The target is the aspartate carbamoyltransferase regulatory chain from a Candidatus Woesearchaeota archaeon: MAENKGLMVQKIENGIVIDHIPKMASSRIVRMLHLHDRFEFYNGINCRSNKLGRKDFIKIVKGDLSNEELNKIAMVAPGATVMRIKGFEIVEKIPITISDEIKNLVKCPNTGCITNQEPYKKTHFIKLSDKPLKIKCRFCERTFKEGEFEFL

The starting design is a 72-residue minibinder: DDDDDDNVVIVPLYLADWIESELKKPGRSAVVYPAPDGEVLIIRTRKGGISLLDLLRIVERFFAEYERRQAQ

Computed backbone of the complex, before any changes:
Amino acid sequence: MAENKGLMVQKIENGIVIDHIPKMASSRIVRMLHLHDRFEFYNGINCRSNKLGRKDFIKIVKGDLSNEELNKIAMVAPGATVMRIKGFEIVEKIPITISDEIKNLVKCPNTGCITNQEPYKKTHFIKLSDKPLKIKCRFCERTFKEGEFEFL
Amino acid sequence: DDDDDDNVVIVPLYLADWIESELKKPGRSAVVYPAPDGEVLIIRTRKGGISLLDLLRIVERFFAEYERRQAQ
């Protein structure tokens, strides 16, 4: 029967597959969602992709993710796809989107921003556009584009 | 075969020598084997060996170094 549809890593029976992760971004997902403490998973890093040359993937065994967690993936791994697996089959391709409000995920690049002067102070951005990705800090009101900010 | 449900990291085979050298250090062992496709190395963590987070850290370091050498 069909055994593997992509890489030689065995298919999971039930769980979540996160695929098409930009190369080297999967470790951020693992740390951000604390997957190493919660789930058994397979993590492919910088592996050959038919479309992108090199990509990461994560297969979470017998687990699920909340909508809030899924939307964080959309932010830190643009272009990633998420699929729910039951009985070795894809039962849902889960749409993920960058939320209009981005809380406590991005460090403000403006060093003069109040959020950078109070350790552990919470951050809050609003999304201005998706393509190109542009966000505005709710505290200093400056706008930043993809590549101009870091994640917390 | 006690904890086959430990985590698995898969990387391109070209990192194998660096990975295997690191995993020989005390307390940093893992089960390592090439996949049948000849393109990737499979690394399975075990209790008493390298932690997943440490493994991810060395993998990231090795990728950065590999790409640096390819750019020269």

The site centres on the target strand running from Phe41 to Arg48, which pairs with the binder's first strand. Alongside, the binder's second helix lies across target Lys23, Met24, Ser27, Val30, Arg31 and His36. Every structure and binding outcome here is computed, not measured.

## Step 1: p.Val59Trp

Were the binder to take on p.Val59Trp, the predicted result would be a large loss of binding. Val59, on the second helix, rests against target Ile45. With tryptophan no reliable complex emerges, probably because the indole needs more room than this spot offers.

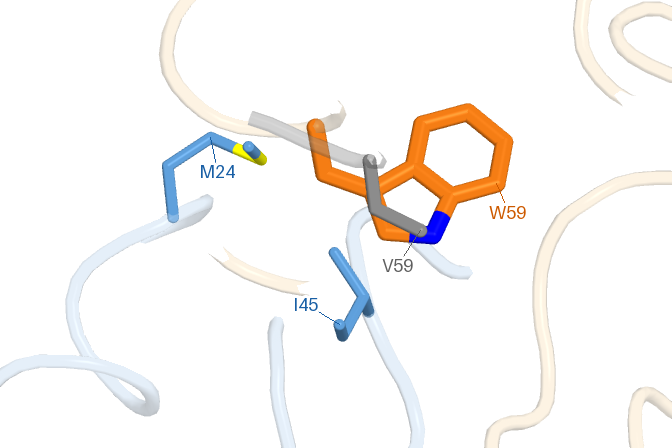
The p.Val59Trp change beside target Met24 and Ile45, with the old side chain gray, the new one orange and target residues blue. The close-ups each come from a single predicted structure, whose polar contacts are dashed; the text counts only contacts that most of the models share.

## Step 2: p.Leu52Lys

Predicted binding with p.Leu52Lys worsens. On the same helix, Leu52 touches target His36 and Phe41, whereas lysine keeps only His36. A flexible, charged side chain seems a poor cover for the phenyl ring.

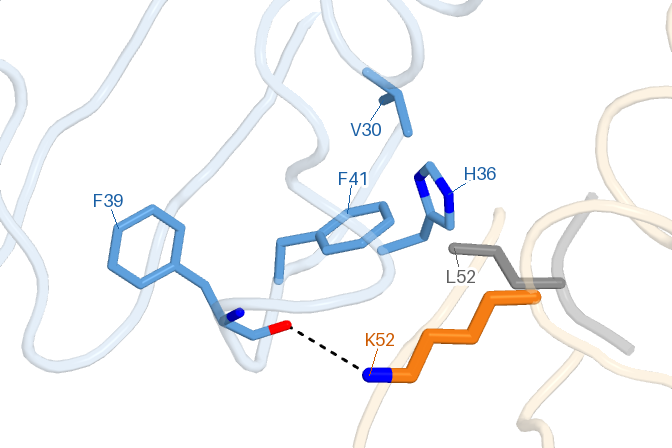
The p.Leu52Lys change with target Val30, His36, Phe39 and Phe41.

## Step 3: p.Glu67Leu

Next to the running best, the p.Glu67Leu variant is predicted to bind worse. Glu67, late in that helix, forms a salt bridge with target Lys23. Leucine merely grazes the lysine, apparently offering little to replace the charge pair.

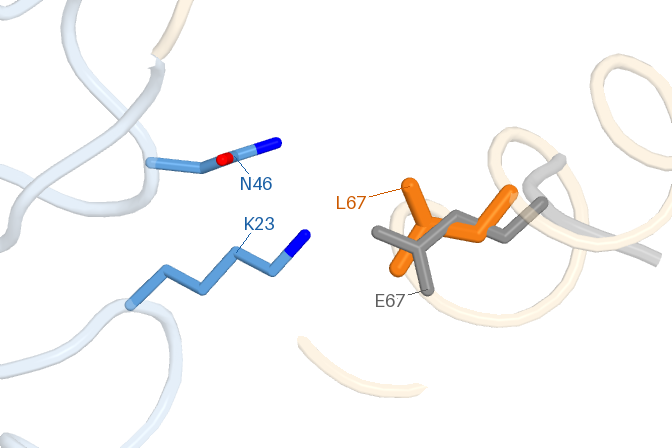
The p.Glu67Leu change with target Lys23 and Asn46.

## Step 4: p.Asn7Asp

If p.Asn7Asp is introduced, the target is expected to find the binder a looser partner. Asn7, on the first strand, lies against target Phe41 and hydrogen-bonds to its backbone. Aspartate keeps the bond but loses the packing, perhaps because a carboxylate prefers water to an aromatic face. A new contact between binder Ile10 and target Cys47 does not compensate.

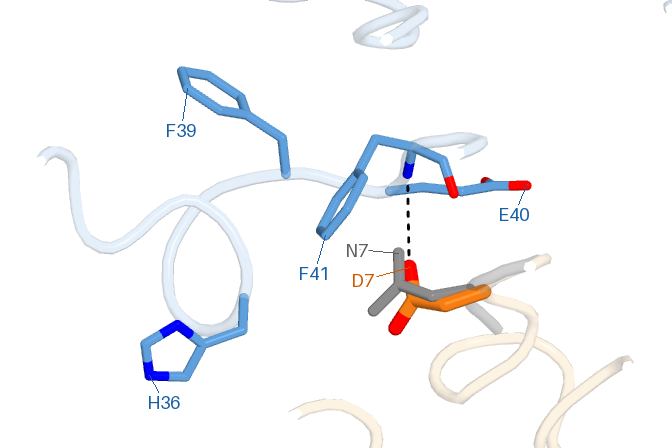
The p.Asn7Asp change with target His36, Phe39, Glu40 and Phe41.

## Step 5: p.Leu53Asn

Following p.Leu53Asn, predicted binding is far worse than for the running best. Leu53 leans on target His36 from the second helix, and with asparagine the model finds no convincing arrangement. The amide probably costs both nonpolar contact and helix stability.

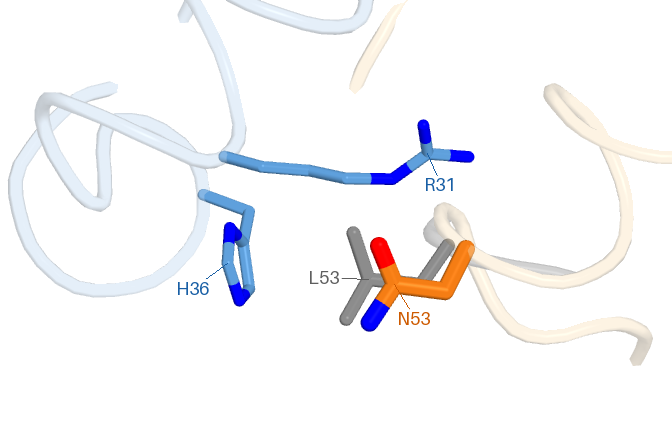
The p.Leu53Asn change with target Arg31 and His36.

## Step 6: p.Val9Ala

With p.Val9Ala, the predicted result is a loss of binding. The binder's Val9 sits against target Ile45 from the paired strand, while alanine hardly reaches Ile45 or Asn43 and probably leaves a gap. Binder Val11 picks up Ile45, but binder Leu52 loses target His36.

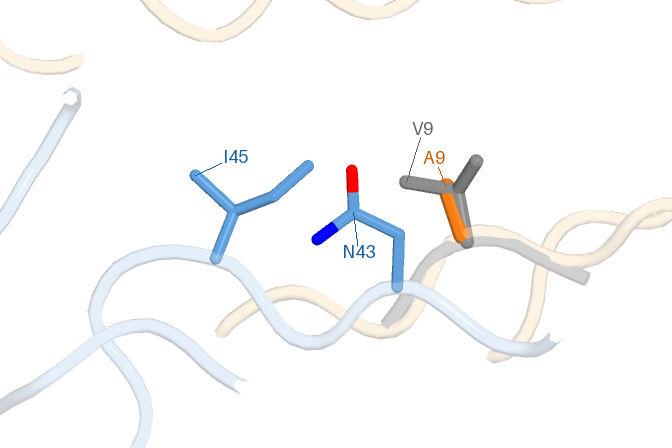
The p.Val9Ala change with target Asn43 and Ile45.

## Step 7: p.Ile10Glu

Modelled binding with p.Ile10Glu worsens sharply. Ile10 pairs its backbone with target Asn43 and Ile45 and sets its side chain against target Val9 and Phe57. Glutamate yields no trustworthy complex, plausibly because it forces a charge into this hydrophobic patch.

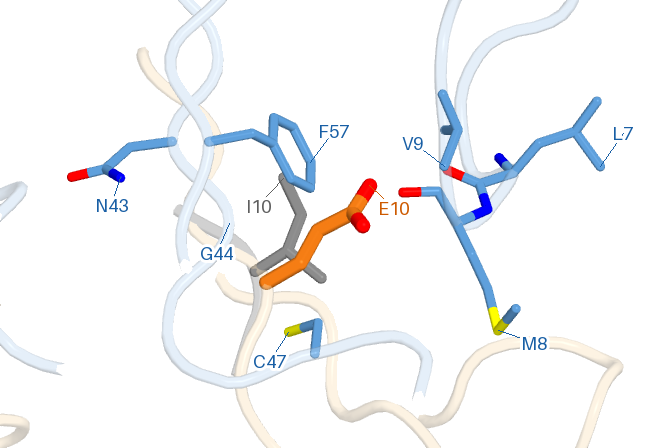
The p.Ile10Glu change with nearby target residues, including Val9, Asn43, Cys47 and Phe57.

## Step 8: p.Phe63Arg

Compared with the running best, the p.Phe63Arg variant is predicted to bind far worse. Phe63 reaches from the second helix to target Met24, Ile45 and Asn46. The arginine variant has no well-defined placement, suggesting that a long cationic side chain suits this largely nonpolar surface badly.

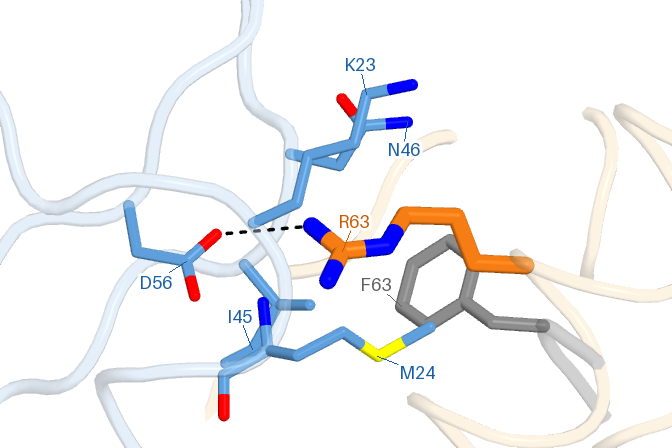
The p.Phe63Arg change with target Lys23, Met24, Ile45, Asn46 and Asp56.

## Step 9: p.Pro36Glu

If p.Pro36Glu is built in, the target should find the binder an essentially unchanged partner, by prediction. Neither residue at this loop position holds a lasting contact with the target. Binder Val40 now touches target Met8, without evident benefit, and the change is not kept.

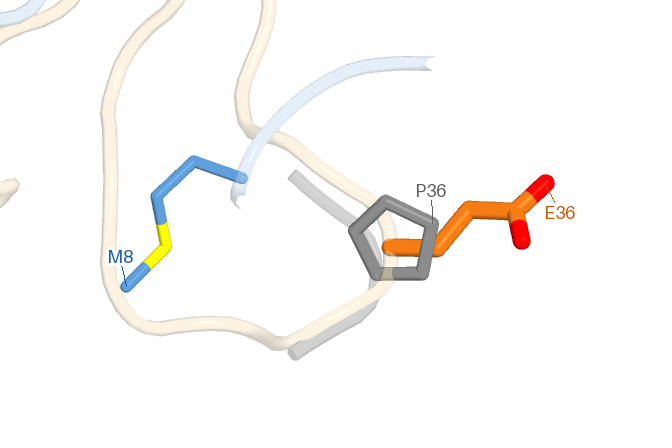
The p.Pro36Glu change with target Met8.

## Step 10: p.Asp5Glu

Following p.Asp5Glu, the target is predicted to be bound about as well as by the running best. Asp5, in the loop before the first strand, has no persistent target contact, and the longer acid finds none either. The starting design remains the running best.

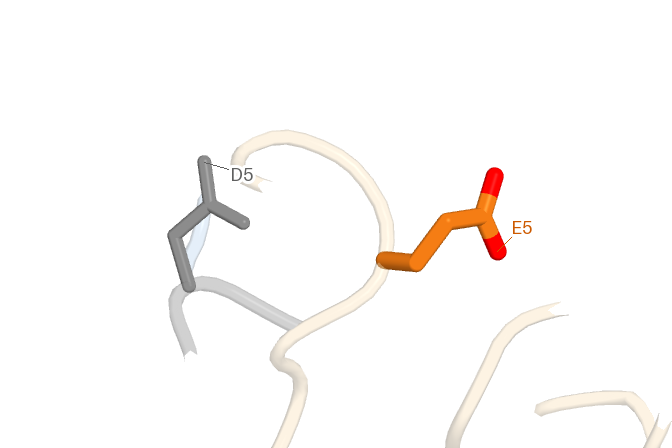
The p.Asp5Glu change, with the old binder overlaid on the new pose and no target residue near enough to draw.

## Step 11: p.Leu56Glu

Were the binder to carry p.Leu56Glu, the predicted result would be a severe loss of binding. Leu56, on the second helix, nestles against target Ser27 and Val30. Glutamate leaves the complex unresolved, probably because burying a carboxylate between the helices is costly.

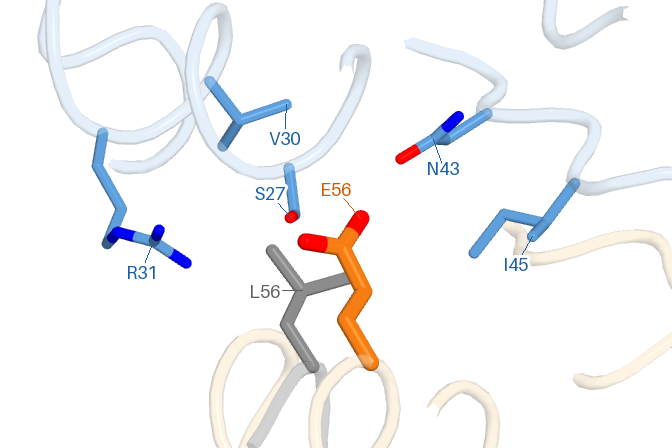
The p.Leu56Glu change with target Ser27, Val30, Arg31, Asn43 and Ile45.

## Step 12: p.Ile10Thr

Computed binding with p.Ile10Thr falls steeply, and no dependable pose is found. Threonine keeps isoleucine's strand-friendly β-branching but is smaller and polar. Taken with the glutamate result, this suggests that target Val9 and Phe57 need hydrophobic bulk against them.

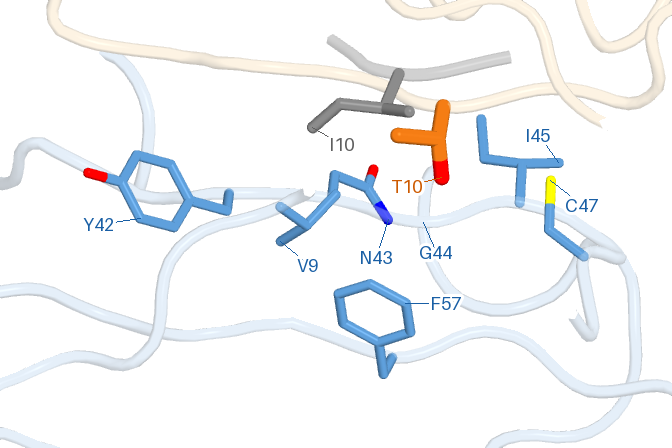
The p.Ile10Thr change with nearby target residues, including Val9, Tyr42, Ile45 and Phe57.

## Step 13: p.Asp5Leu

Next to the running best, the p.Asp5Leu variant is predicted to bind better. Where aspartate had no stable partner, leucine settles against target Asp37, Arg38 and Phe39. Since glutamate gained nothing, the benefit probably comes from added nonpolar contact, and perhaps from removing a negative charge near target Asp37 and Glu40. This variant becomes the running best.

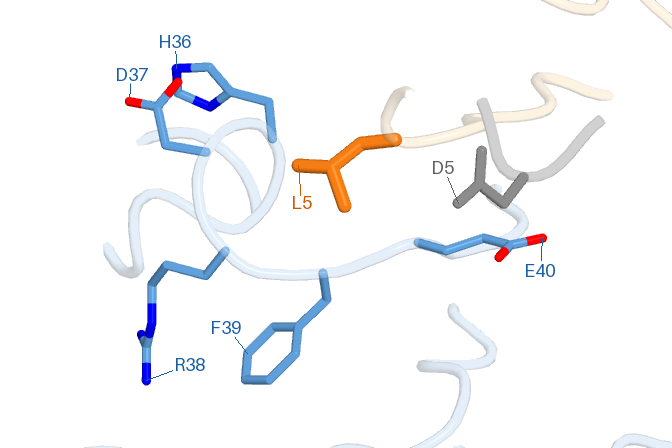
The p.Asp5Leu change with target His36 through Glu40, the old binder overlaid on the new pose.

## Step 14: p.Val9Leu

If p.Val9Leu is added, the target is expected to find the binder much the same partner. Leucine keeps valine's contact with target Ile45 and adds Asn43, while binder Ile10 gains target Tyr42. With alanine worse and leucine level, valine appears to fill enough of the space, and it stays.

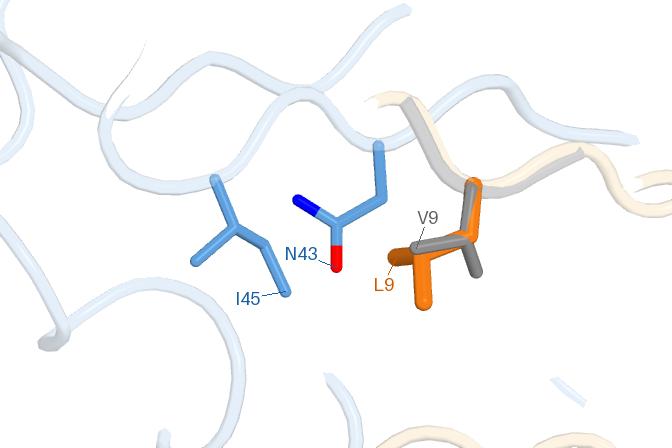
The p.Val9Leu change with target Asn43 and Ile45.

## Step 15: p.Asn7Ile

Following p.Asn7Ile, predicted binding is better than for the running best. Isoleucine gives up asparagine's hydrogen bond to the backbone of target Phe41, but lies against both Phe41 and His36. Aspartate kept that bond and fared worse, so packing seems to matter more here. The change is carried forward with p.Asp5Leu.

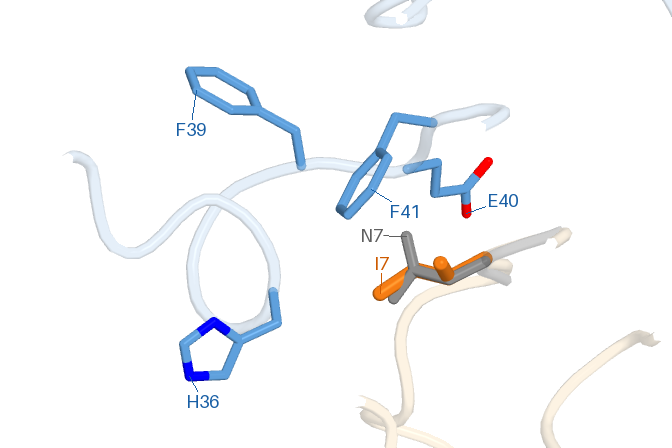
The p.Asn7Ile change with target His36, Phe39, Glu40 and Phe41.

## Step 16: p.Phe63Ile

Were the binder to take on p.Phe63Ile, the predicted result would be an improvement in binding. Isoleucine retains target Met24 and Asn46 but loses Ile45, so the contacts alone do not explain the gain. A smaller hydrophobic side chain may let the helix seat more comfortably. The change joins the running best.

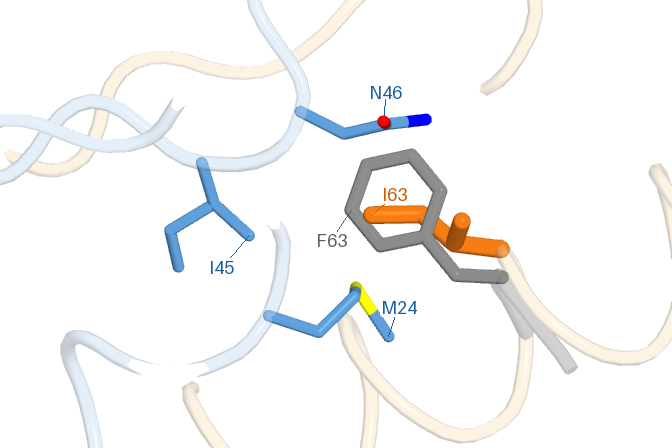
The p.Phe63Ile change with target Met24, Ile45 and Asn46.

## Step 17: p.Ile63Leu

Predicted binding with p.Ile63Leu holds about level. Leucine meets the same target residues as isoleucine, Met24 and Asn46, suggesting that size and nonpolar character count for more than branching here. Ile63 stays.

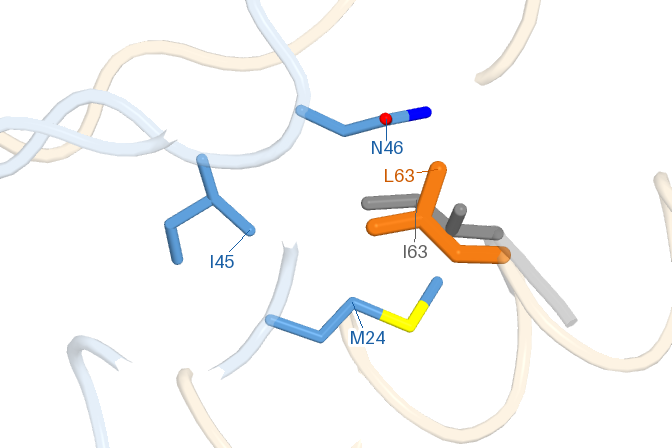
The p.Ile63Leu change with target Met24, Ile45 and Asn46.

## The final design

The best design overall combines p.Asp5Leu, p.Asn7Ile and p.Phe63Ile: DDDDLDIVVIVPLYLADWIESELKKPGRSAVVYPAPDGEVLIIRTRKGGISLLDLLRIVERFIAEYERRQAQ

Its modelled interface is confident, and it is predicted to bind far better than the starting design.

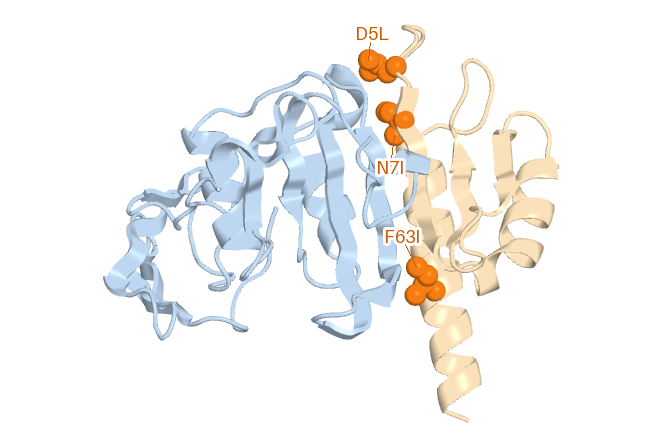
The whole final complex, with the target pale blue, the binder pale orange and the side chains that differ from the start as orange spheres.

## What this target wants

The predictions favor a binder strand paired with target Phe41, Asn43 and Ile45 and dressed with aliphatic side chains. That means leucine at binder position 5 beside target Phe39, isoleucine at 7 against His36 and Phe41, valine or leucine at 9, and isoleucine at 10 against Phe57.

On the helix, they favor leucines at binder positions 52, 53 and 56, a compact valine at 59, and isoleucine or leucine at 63 against target Met24. At the rim, binder Glu67 is worth keeping opposite target Lys23. Binder Tyr14, Glu39 and Glu60 also make polar contacts, with target Asn46, Arg48 and Ser27 respectively, but their contributions are untested.

The models argue against charged or polar replacements in the hydrophobic contacts, above all at binder positions 10, 53, 56 and 63. They also disfavor aspartate at 7, a side chain as small as alanine at 9, and one as large as tryptophan at 59.